Designing a nanobody against a bacterial PTS EIIB type-2 domain-containing protein

The nanobody covers a patch of its target, a bacterial PTS EIIB type-2 domain-containing protein, where a beta strand runs beside a helix and the loop leading into it. This surface mixes charged side chains, nonpolar groups and exposed backbone.

Target sequence: MAKKRVLFVCATGIATSTVVEEKVCEYLREEGIDFDADQRNLGSVPSIADDFDLIVATTQIPFEVKEPVVSGLPFLTGFGAEEALQKIKTVLAD

Starting nanobody: DVQLVESGGGLVQPGGSLRLSCAASGFTFSGFYVGWFRQAPGKEREFIGAINPYGDMRYYEVSEKGRFTISRDNSKNTLYLQMNSLRPEDTAVYYCAADQLLLGHLLPLYWGQGTLVTVSS

Predicted starting complex, target first:
Amino acid sequence: MAKKRVLFVCATGIATSTVVEEKVCEYLREEGIDFDADQRNLGSVPSIADDFDLIVATTQIPFEVKEPVVSGLPFLTGFGAEEALQKIKTVLAD
Amino acid sequence: DVQLVESGGGLVQPGGSLRLSCAASGFTFSGFYVGWFRQAPGKEREFIGAINPYGDMRYYEVSEKGRFTISRDNSKNTLYLQMNSLRPEDTAVYYCAADQLLLGHLLPLYWGQGTLVTVSS
Repeated sequence: MAKKRVLFVCATGIATSTVVEEKVCEYLREEGIDFDADQRNLGSVPSIADDFDLIVATTQIPFEVKEPVVSGLPFLTGFGAEEALQKIKTVLAD
Repeated sequence: DVQLVESGGGLVQPGGSLRLSCAASGFTFSGFYVGWFRQAPGKEREFIGAINPYGDMRYYEVSEKGRFTISRDNSKNTLYLQMNSLRPEDTAVYYCAADQLLLGHLLPLYWGQGTLVTVSS
């Protein structure tokens, strides 16, 4: 089975919290989903997005991507996090 | 004692590739975030990226448009940096670093001595 690839996108560098990445990655490990993940800034996305199965973004992506995009903001606000995790699981289940 | 020893640096032409290694000893490598910094002559040290203890989540600060890839092998206590499409501005001393917290803004707990990468014709 192919390992799933998740891309976390932020507007700026890594100075922001790792909360989104930690919560999602912990969930995926608990669910037994085999995955790898990268966090990259928005400027890197066009060159690498096609290598991923899912994008989780905390900023708007102002261009088209082929990959599913799920908002990461629920993990920062605390509202809607369970629904966001279910969307992520559904996308990665194929 | 804790040691982080970088290797793989050298002279490379623009457009070339290098793979840096960092061998770790003296601490529980698999419990630490590990990552790479670089310092070009006359510039401040710059965070490149890091990889979590599990090895399944990578963080990249430098906007190099996906040219660099960080990986680790916990069975060999080794951190790697694959650098492709190298440019003269990538010339720097490259340092590996380790901390129990994600690297970037905080001073890392452990540092290596560095390996020089020179990108020139």

All structures and binding outcomes here are computed predictions, and none has been measured. Numbering is sequential along each chain, without an antibody scheme. Every change is made in the binder, within its variable loops CDR1, CDR2 and CDR3. Each design is built from and compared with the parent, the best design so far.

1. What does His105Arg do in CDR3, where the histidine rests against target Ala15? Result: The modelled interaction gets stronger, and this design becomes the parent. Arginine keeps the contact and adds a hydrogen bond to the Ala15 backbone, probably because its longer side chain brings a donor within reach of the target loop.

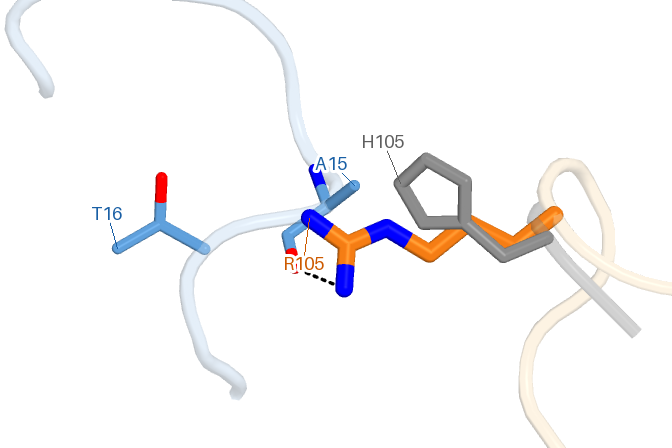
His105Arg, with the old side chain gray, the new one orange, and target Ala15 and Thr16 blue. The close-ups each come from a single predicted structure, whose polar contacts are dashed; the text follows the consensus of the predictions, so the two can differ.

2. What follows from Tyr54Asn, Asp56Glu and Arg58His in CDR2? Binder Tyr54 lies against target Arg29, Asp56 forms a salt bridge with that arginine, and Arg58 pairs with target Asp36 and Asp38. Result: The modelled interaction gets much weaker, with no reliable binding pose. Lost packing and charge pairing may both contribute.

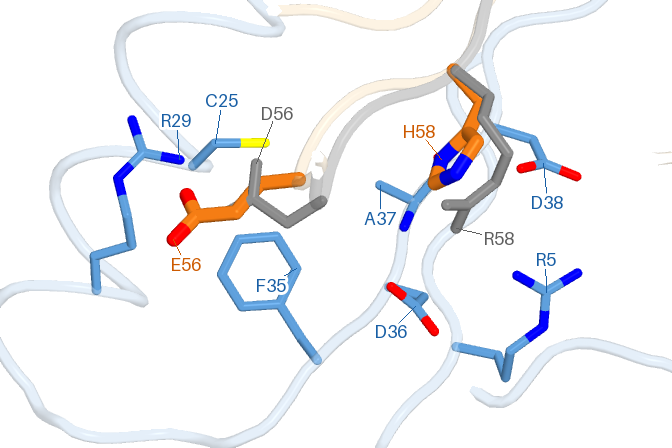
Arg58His and Asp56Glu, overlaid on the parent's pose near target Arg29, Asp36 and Asp38.

3. How does Asp56Asn fare alone? Besides pairing with target Arg29, the aspartate touches target Phe35 and shares a backbone hydrogen bond with Ala37. Result: The change is expected to reduce affinity. Only the backbone bond survives, and binder Tyr54 also loses contact with Arg29. Asparagine is similar in size but neutral, which suggests that the charge matters.

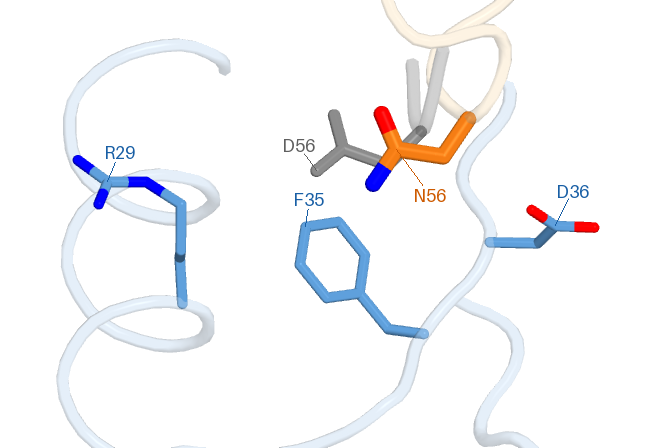
Asp56Asn beside target Arg29, Phe35 and Asp36.

4. What happens with Asn52Tyr, Arg58Leu and Arg105Val? In CDR2, Asn52 grazes target Arg29 and Arg58 pairs with the strand's aspartates, while Arg105 in CDR3 bonds to target Ala15. Result: Predicted affinity falls sharply, and the binder cannot be placed with confidence. Nonpolar side chains cannot reproduce either arginine's polar bonds, a plausible cause.

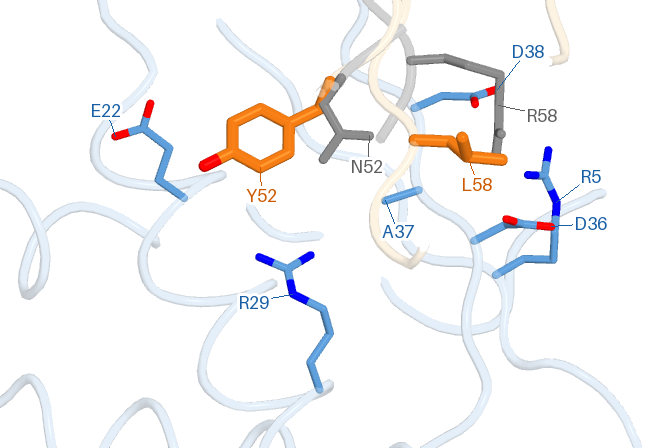
Arg58Leu and Asn52Tyr, overlaid on the parent's pose near target Arg29, Asp36 and Asp38.

5. What about Arg58Asp, Leu102Phe and Arg105Tyr? Leu102 in CDR3 leans on Thr18 of the target helix, and the two arginines hold the target's strand and loop. Result: The modelled interaction is far weaker, and no dependable pose emerges. An aspartate facing target Asp36 and Asp38 would probably be repelled, though the two bulkier rings could also interfere.

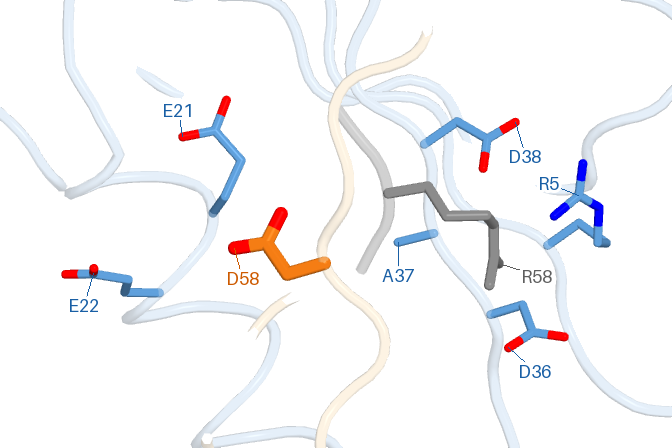
Arg58Asp, overlaid on the parent's pose near target Arg5, Asp36 and Asp38.

6. What does Arg105Val do by itself, replacing the arginine that bonds to target Ala15? Result: The modelled interaction gets weaker. Valine makes no lasting contact, and binder Tyr59 loses target Thr18, although the backbone of binder Phe68 gains a hydrogen bond to target Arg40. Valine seems too short to reach the loop, and its side chain has no hydrogen bond donor.

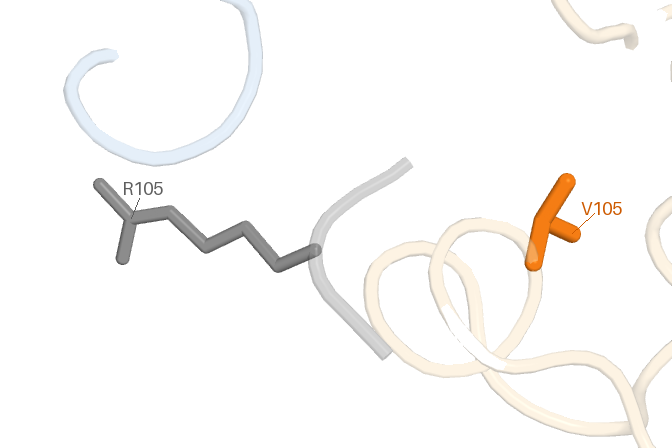
Arg105Val, with the parent overlaid on the new pose.

7. How do Tyr33Asp, Met57Leu and Tyr59Arg act together? Tyr33 in CDR1 skims target Glu22. In CDR2, Met57 nestles among target Phe8, Glu21, Cys25 and Ala37 to Gln39, while Tyr59 covers target Ile14, Thr18, Glu21 and Gln39. Result: They are expected to reduce affinity greatly, leaving no trustworthy pose. Disturbed packing between the target's helix and strand is a likely reason.

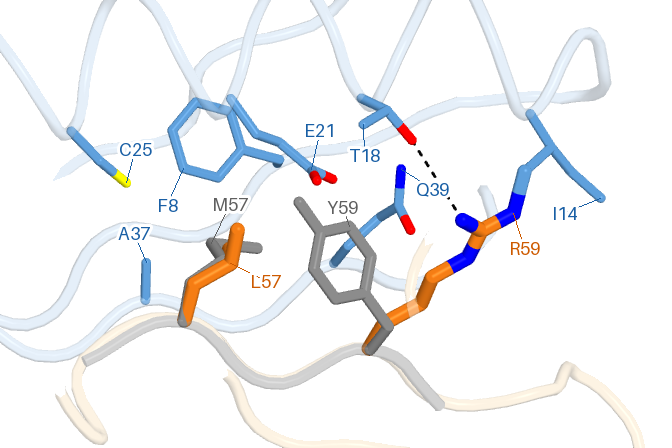
Met57Leu and Tyr59Arg among target Phe8, Ile14, Thr18, Glu21, Cys25 and Gln39.

8. What comes of Gly31Thr, Met57Phe and Arg105Pro? Gly31 in CDR1 has no regular target partner, Met57 sits between the target's helix and strand, and Arg105 bonds to target Ala15. Result: The modelled interaction weakens greatly, and the binder's placement is uncertain. A rigid ring may not fit where flexible methionine does, and proline may distort CDR3.

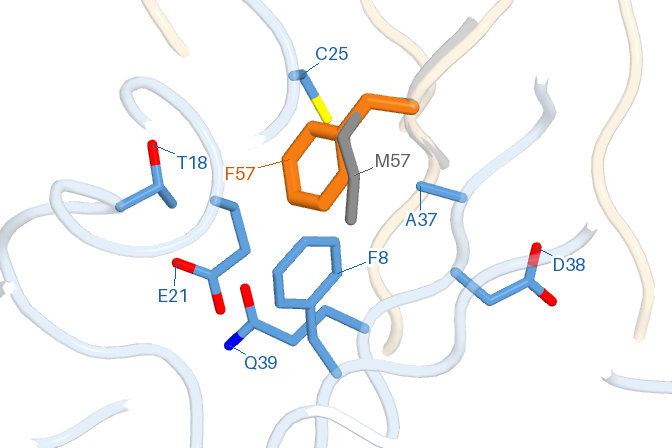
Met57Phe among target Phe8, Glu21, Cys25 and Ala37.

9. What is the effect of Arg58Gln alone? The arginine lies near the like charge of target Arg5, forms salt bridges with Asp36 and Asp38, and shares backbone hydrogen bonds with Ala37 and Gln39. Result: Expected affinity is reduced. The binder adopts a different pose, in which glutamine has no consistent contact. Charge pairing probably helps align CDR2 with the strand.

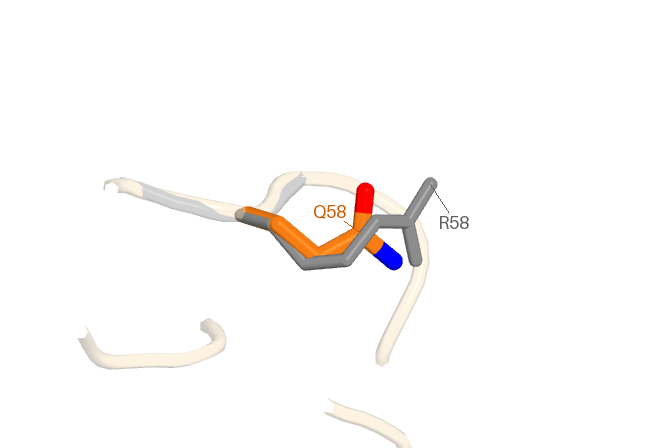
Arg58Gln, with the parent overlaid on the new pose.

10. What if Met57Phe and Arg105Pro come with Asp99Leu? Asp99 in CDR3 makes no persistent contact, whereas Met57 touches the target's helix and strand, and Arg105 its loop. Result: The modelled interaction gets much weaker, without a convincing pose. The two changes shared with design 8 are natural suspects, but neither is isolated.

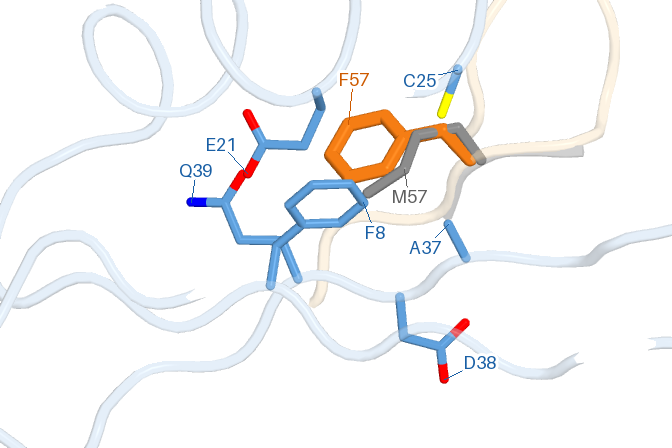
Met57Phe beside target Phe8, Glu21, Cys25 and Gln39.

11. How does the binder respond to Gly55Arg, Asp56Val and Arg105Val? Gly55 in CDR2 brushes target Asp36, Asp56 pairs with target Arg29, and Arg105 bonds to target Ala15. Result: A large loss of affinity is expected, and no pose is reliable. Arg105Val is already unfavorable alone, and removing the salt bridge probably adds to the cost.

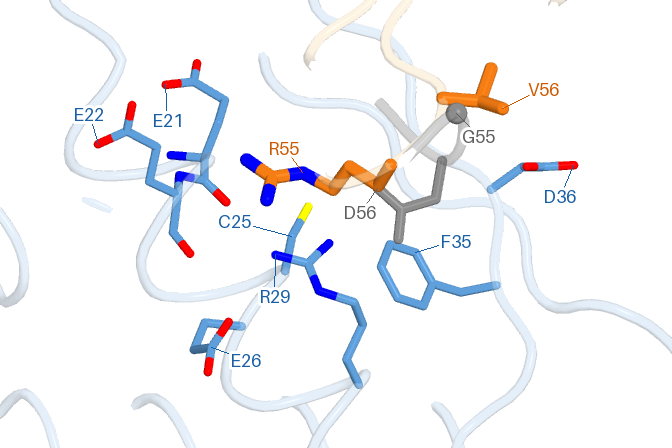
Asp56Val and Gly55Arg, overlaid on the parent's pose near target Arg29, Phe35 and Asp36.

12. What does Asp56Leu do where the aspartate meets target Arg29, Phe35 and Ala37? Result: The modelled interaction gets weaker. Leucine presses against Arg29 and Phe35 and keeps the backbone bond. Binder Glu61 also gains contact with target Ile14, and binder Lys65 a backbone hydrogen bond to target Ser47. As with asparagine, the missing salt bridge seems to be the cost.

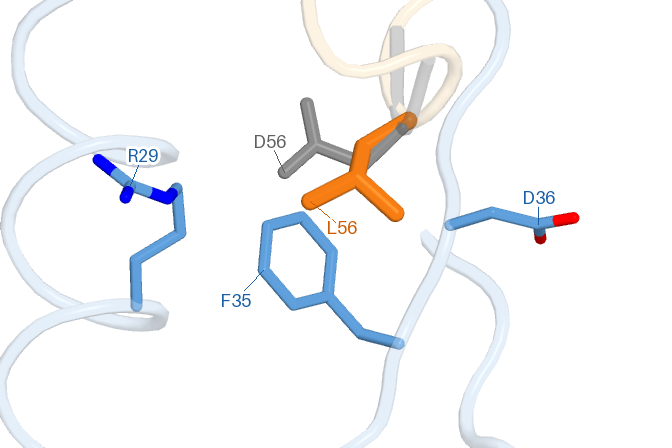
Asp56Leu beside target Arg29, Phe35 and Asp36.

13. What happens with the smaller residues of Tyr54Ser, Leu103Gly and Pro108Ala? Tyr54 rests on target Arg29, while the two CDR3 residues have no stable target contact. Result: Predicted affinity drops steeply, and the pose is unresolved. Losing the tyrosine ring, loosening CDR3, or both could be responsible.

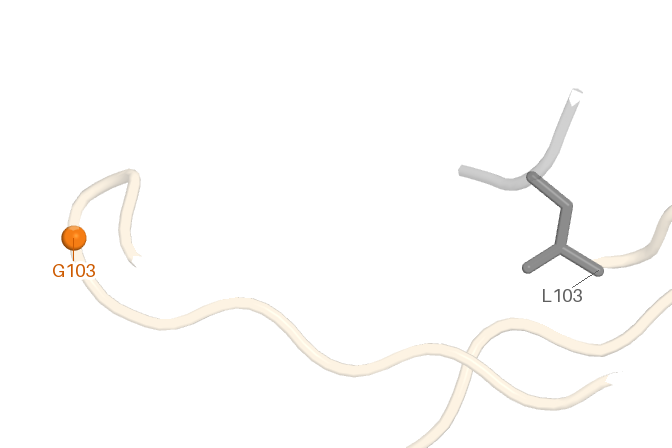
Leu103Gly, overlaid on the parent's pose.

14. How does Tyr33Asn fare, at a CDR1 position that only skims target Glu22? Result: The modelled interaction becomes far weaker, with no credible pose. So light a contact does not explain the loss. The ring may support the neighboring binder loops.

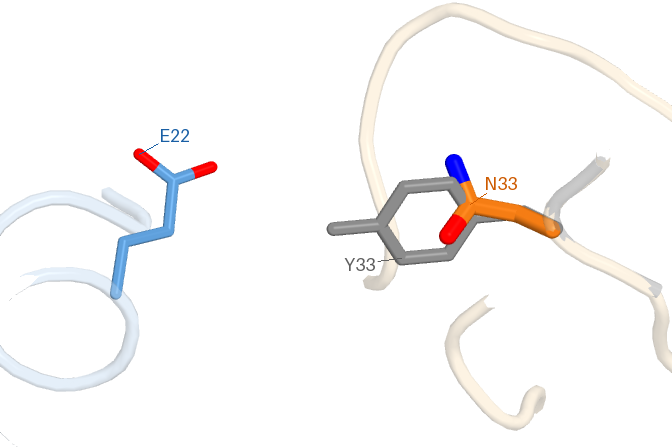
Tyr33Asn, overlaid on the parent's pose near target Glu22.

15. What follows from Leu101Ile, Leu106Gln and Leu109Glu? None of these CDR3 leucines touches the target consistently. Result: Together the changes are expected to enhance affinity, and this design becomes the parent. The new residues also lack lasting contacts, so direct interactions do not explain the gain. A more polar loop might settle differently.

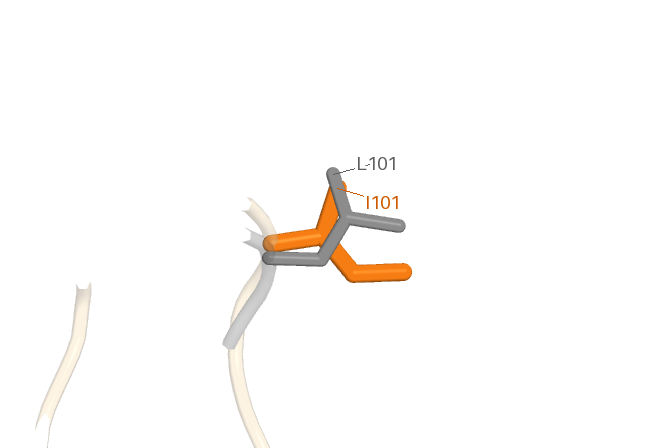
A close view of Leu101Ile in the binder.

16. What do Tyr54Glu, Met57Phe and Arg58Lys do? In this parent, Tyr54 meets target Arg29, Met57 lies between helix and strand, and Arg58 pairs with target Asp36 and touches Asp38. Result: The modelled interaction gets much weaker, and no placement is dependable. Keeping a positive charge at position 58 is not enough in this combination. Phenylalanine may again fit poorly, though its share is unknown.

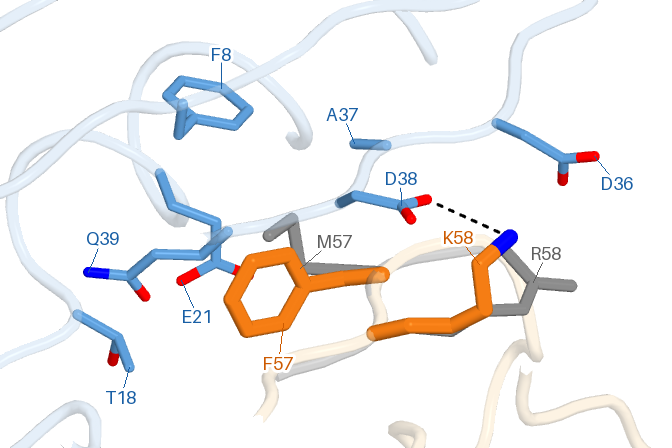
Met57Phe and Arg58Lys near target Phe8, Glu21, Asp36 and Asp38.

17. What about Tyr59His, Leu102Gln and Arg105Ser? Tyr59 covers target Ile14, Thr18, Glu21 and Gln39, Leu102 also meets Thr18, and Arg105 now only grazes target Thr16. Result: The set is expected to reduce affinity sharply, and it yields no clear pose. Histidine and glutamine may pack less well around target Thr18 than the residues they replace.

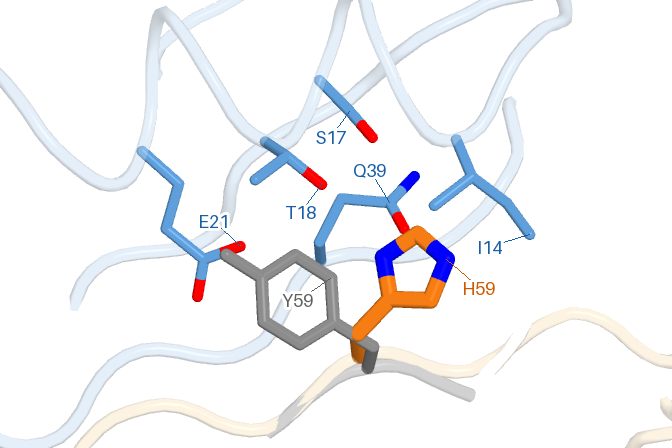
Tyr59His beside target Ile14, Thr18, Glu21 and Gln39.

18. How do Gly31Thr, Asp99Leu and Gln100Lys act together? None of the original residues, in CDR1 and CDR3, has a regular target partner. Result: The modelled interaction gets stronger, and this design becomes the parent. The new residues make no persistent contacts either. However, binder Tyr33 now meets target Thr18 and framework Phe47 meets target Ala15 and Thr16, while binder Arg58 loses its packing against target Asp38. The benefit is probably indirect, through loop shape, and cannot be assigned to one change.

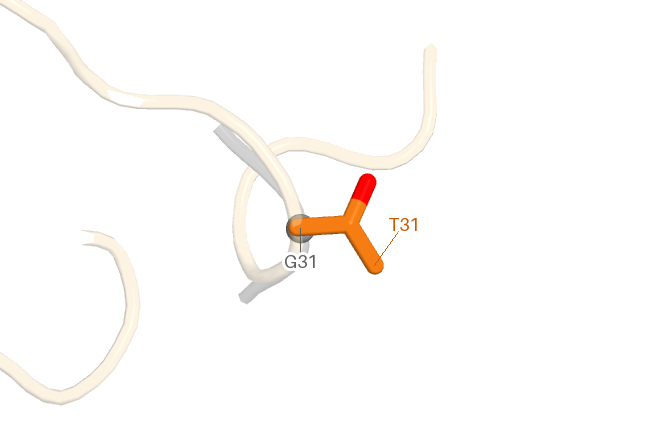
A close view of Gly31Thr in the binder.

19. What comes of Ile101Leu, Leu102Glu and Arg105Pro? Ile101 lightly touches target Thr18 and Glu22, Leu102 now has no stable contact, and Arg105 brushes target Ile14 and Thr16 to Thr18. Result: The modelled interaction gets far weaker. Binder Leu101, Pro105, Phe47 and Tyr59 gather on target Ile14, binder Tyr60 meets target Asp38, and Glu102 finds no lasting partner. The contacts gained in design 18 disappear, suggesting that a reshaped CDR3 seats the binder less well.

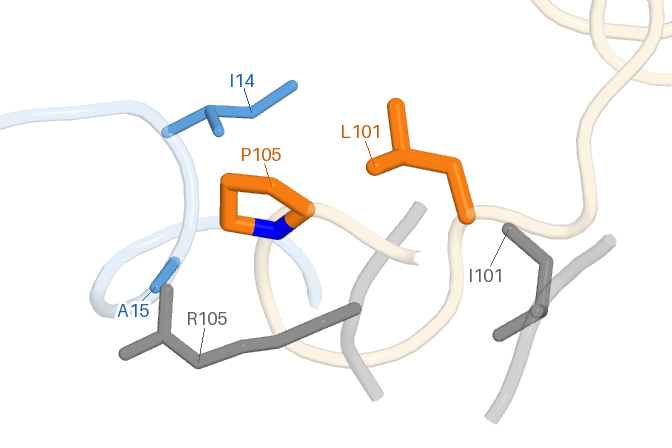
Arg105Pro and Ile101Leu near target Ile14 and Ala15, with the parent overlaid on the new pose.

Design 18 is the best overall, with a confidently predicted interface and a modelled interaction far stronger than the starting nanobody's. It carries Gly31Thr, Asp99Leu, Gln100Lys, Leu101Ile, His105Arg, Leu106Gln and Leu109Glu.

Final sequence: DVQLVESGGGLVQPGGSLRLSCAASGFTFSTFYVGWFRQAPGKEREFIGAINPYGDMRYYEVSEKGRFTISRDNSKNTLYLQMNSLRPEDTAVYYCAALKILLGRQLPEYWGQGTLVTVSS

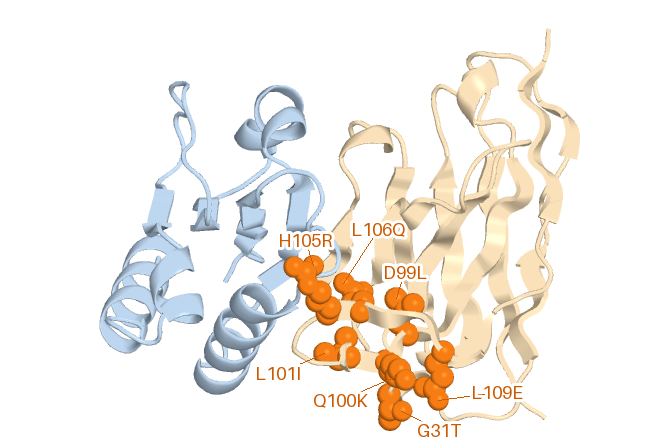
The final complex, with the target pale blue, the binder pale orange, and side chains that differ from the start as orange spheres.

For this target, the predictions favor a binder whose residues 56 to 60 pair backbone to backbone with the target strand at Ala37 and Gln39. Along that stretch they favor aspartate at 56 facing target Arg29, flexible methionine at 57 between helix and strand, and arginine at 58 facing target Asp36 and Asp38. Tyrosines at 54, 59 and 60 add packing. Single changes support the choices at 56 and 58, while the evidence for 54, 57 and 59 comes from combinations, and 60 is untested.

Beside the target's helix and loop, the predictions favor keeping binder Tyr33, which in the final model touches target Thr18 and hydrogen bonds to Glu22. In that model, binder Phe47 covers target Ala15 and Thr16, and binder Gly104 and Gln106 hydrogen bond to target Thr18 and Thr16, respectively. Arginine is preferred to histidine or valine at 105. Avoid neutralizing positions 56 or 58 or shrinking Tyr33, and be wary of a ring at 57 or proline at 105. The predicted gains come from leaving CDR2 intact and adjusting mainly CDR3.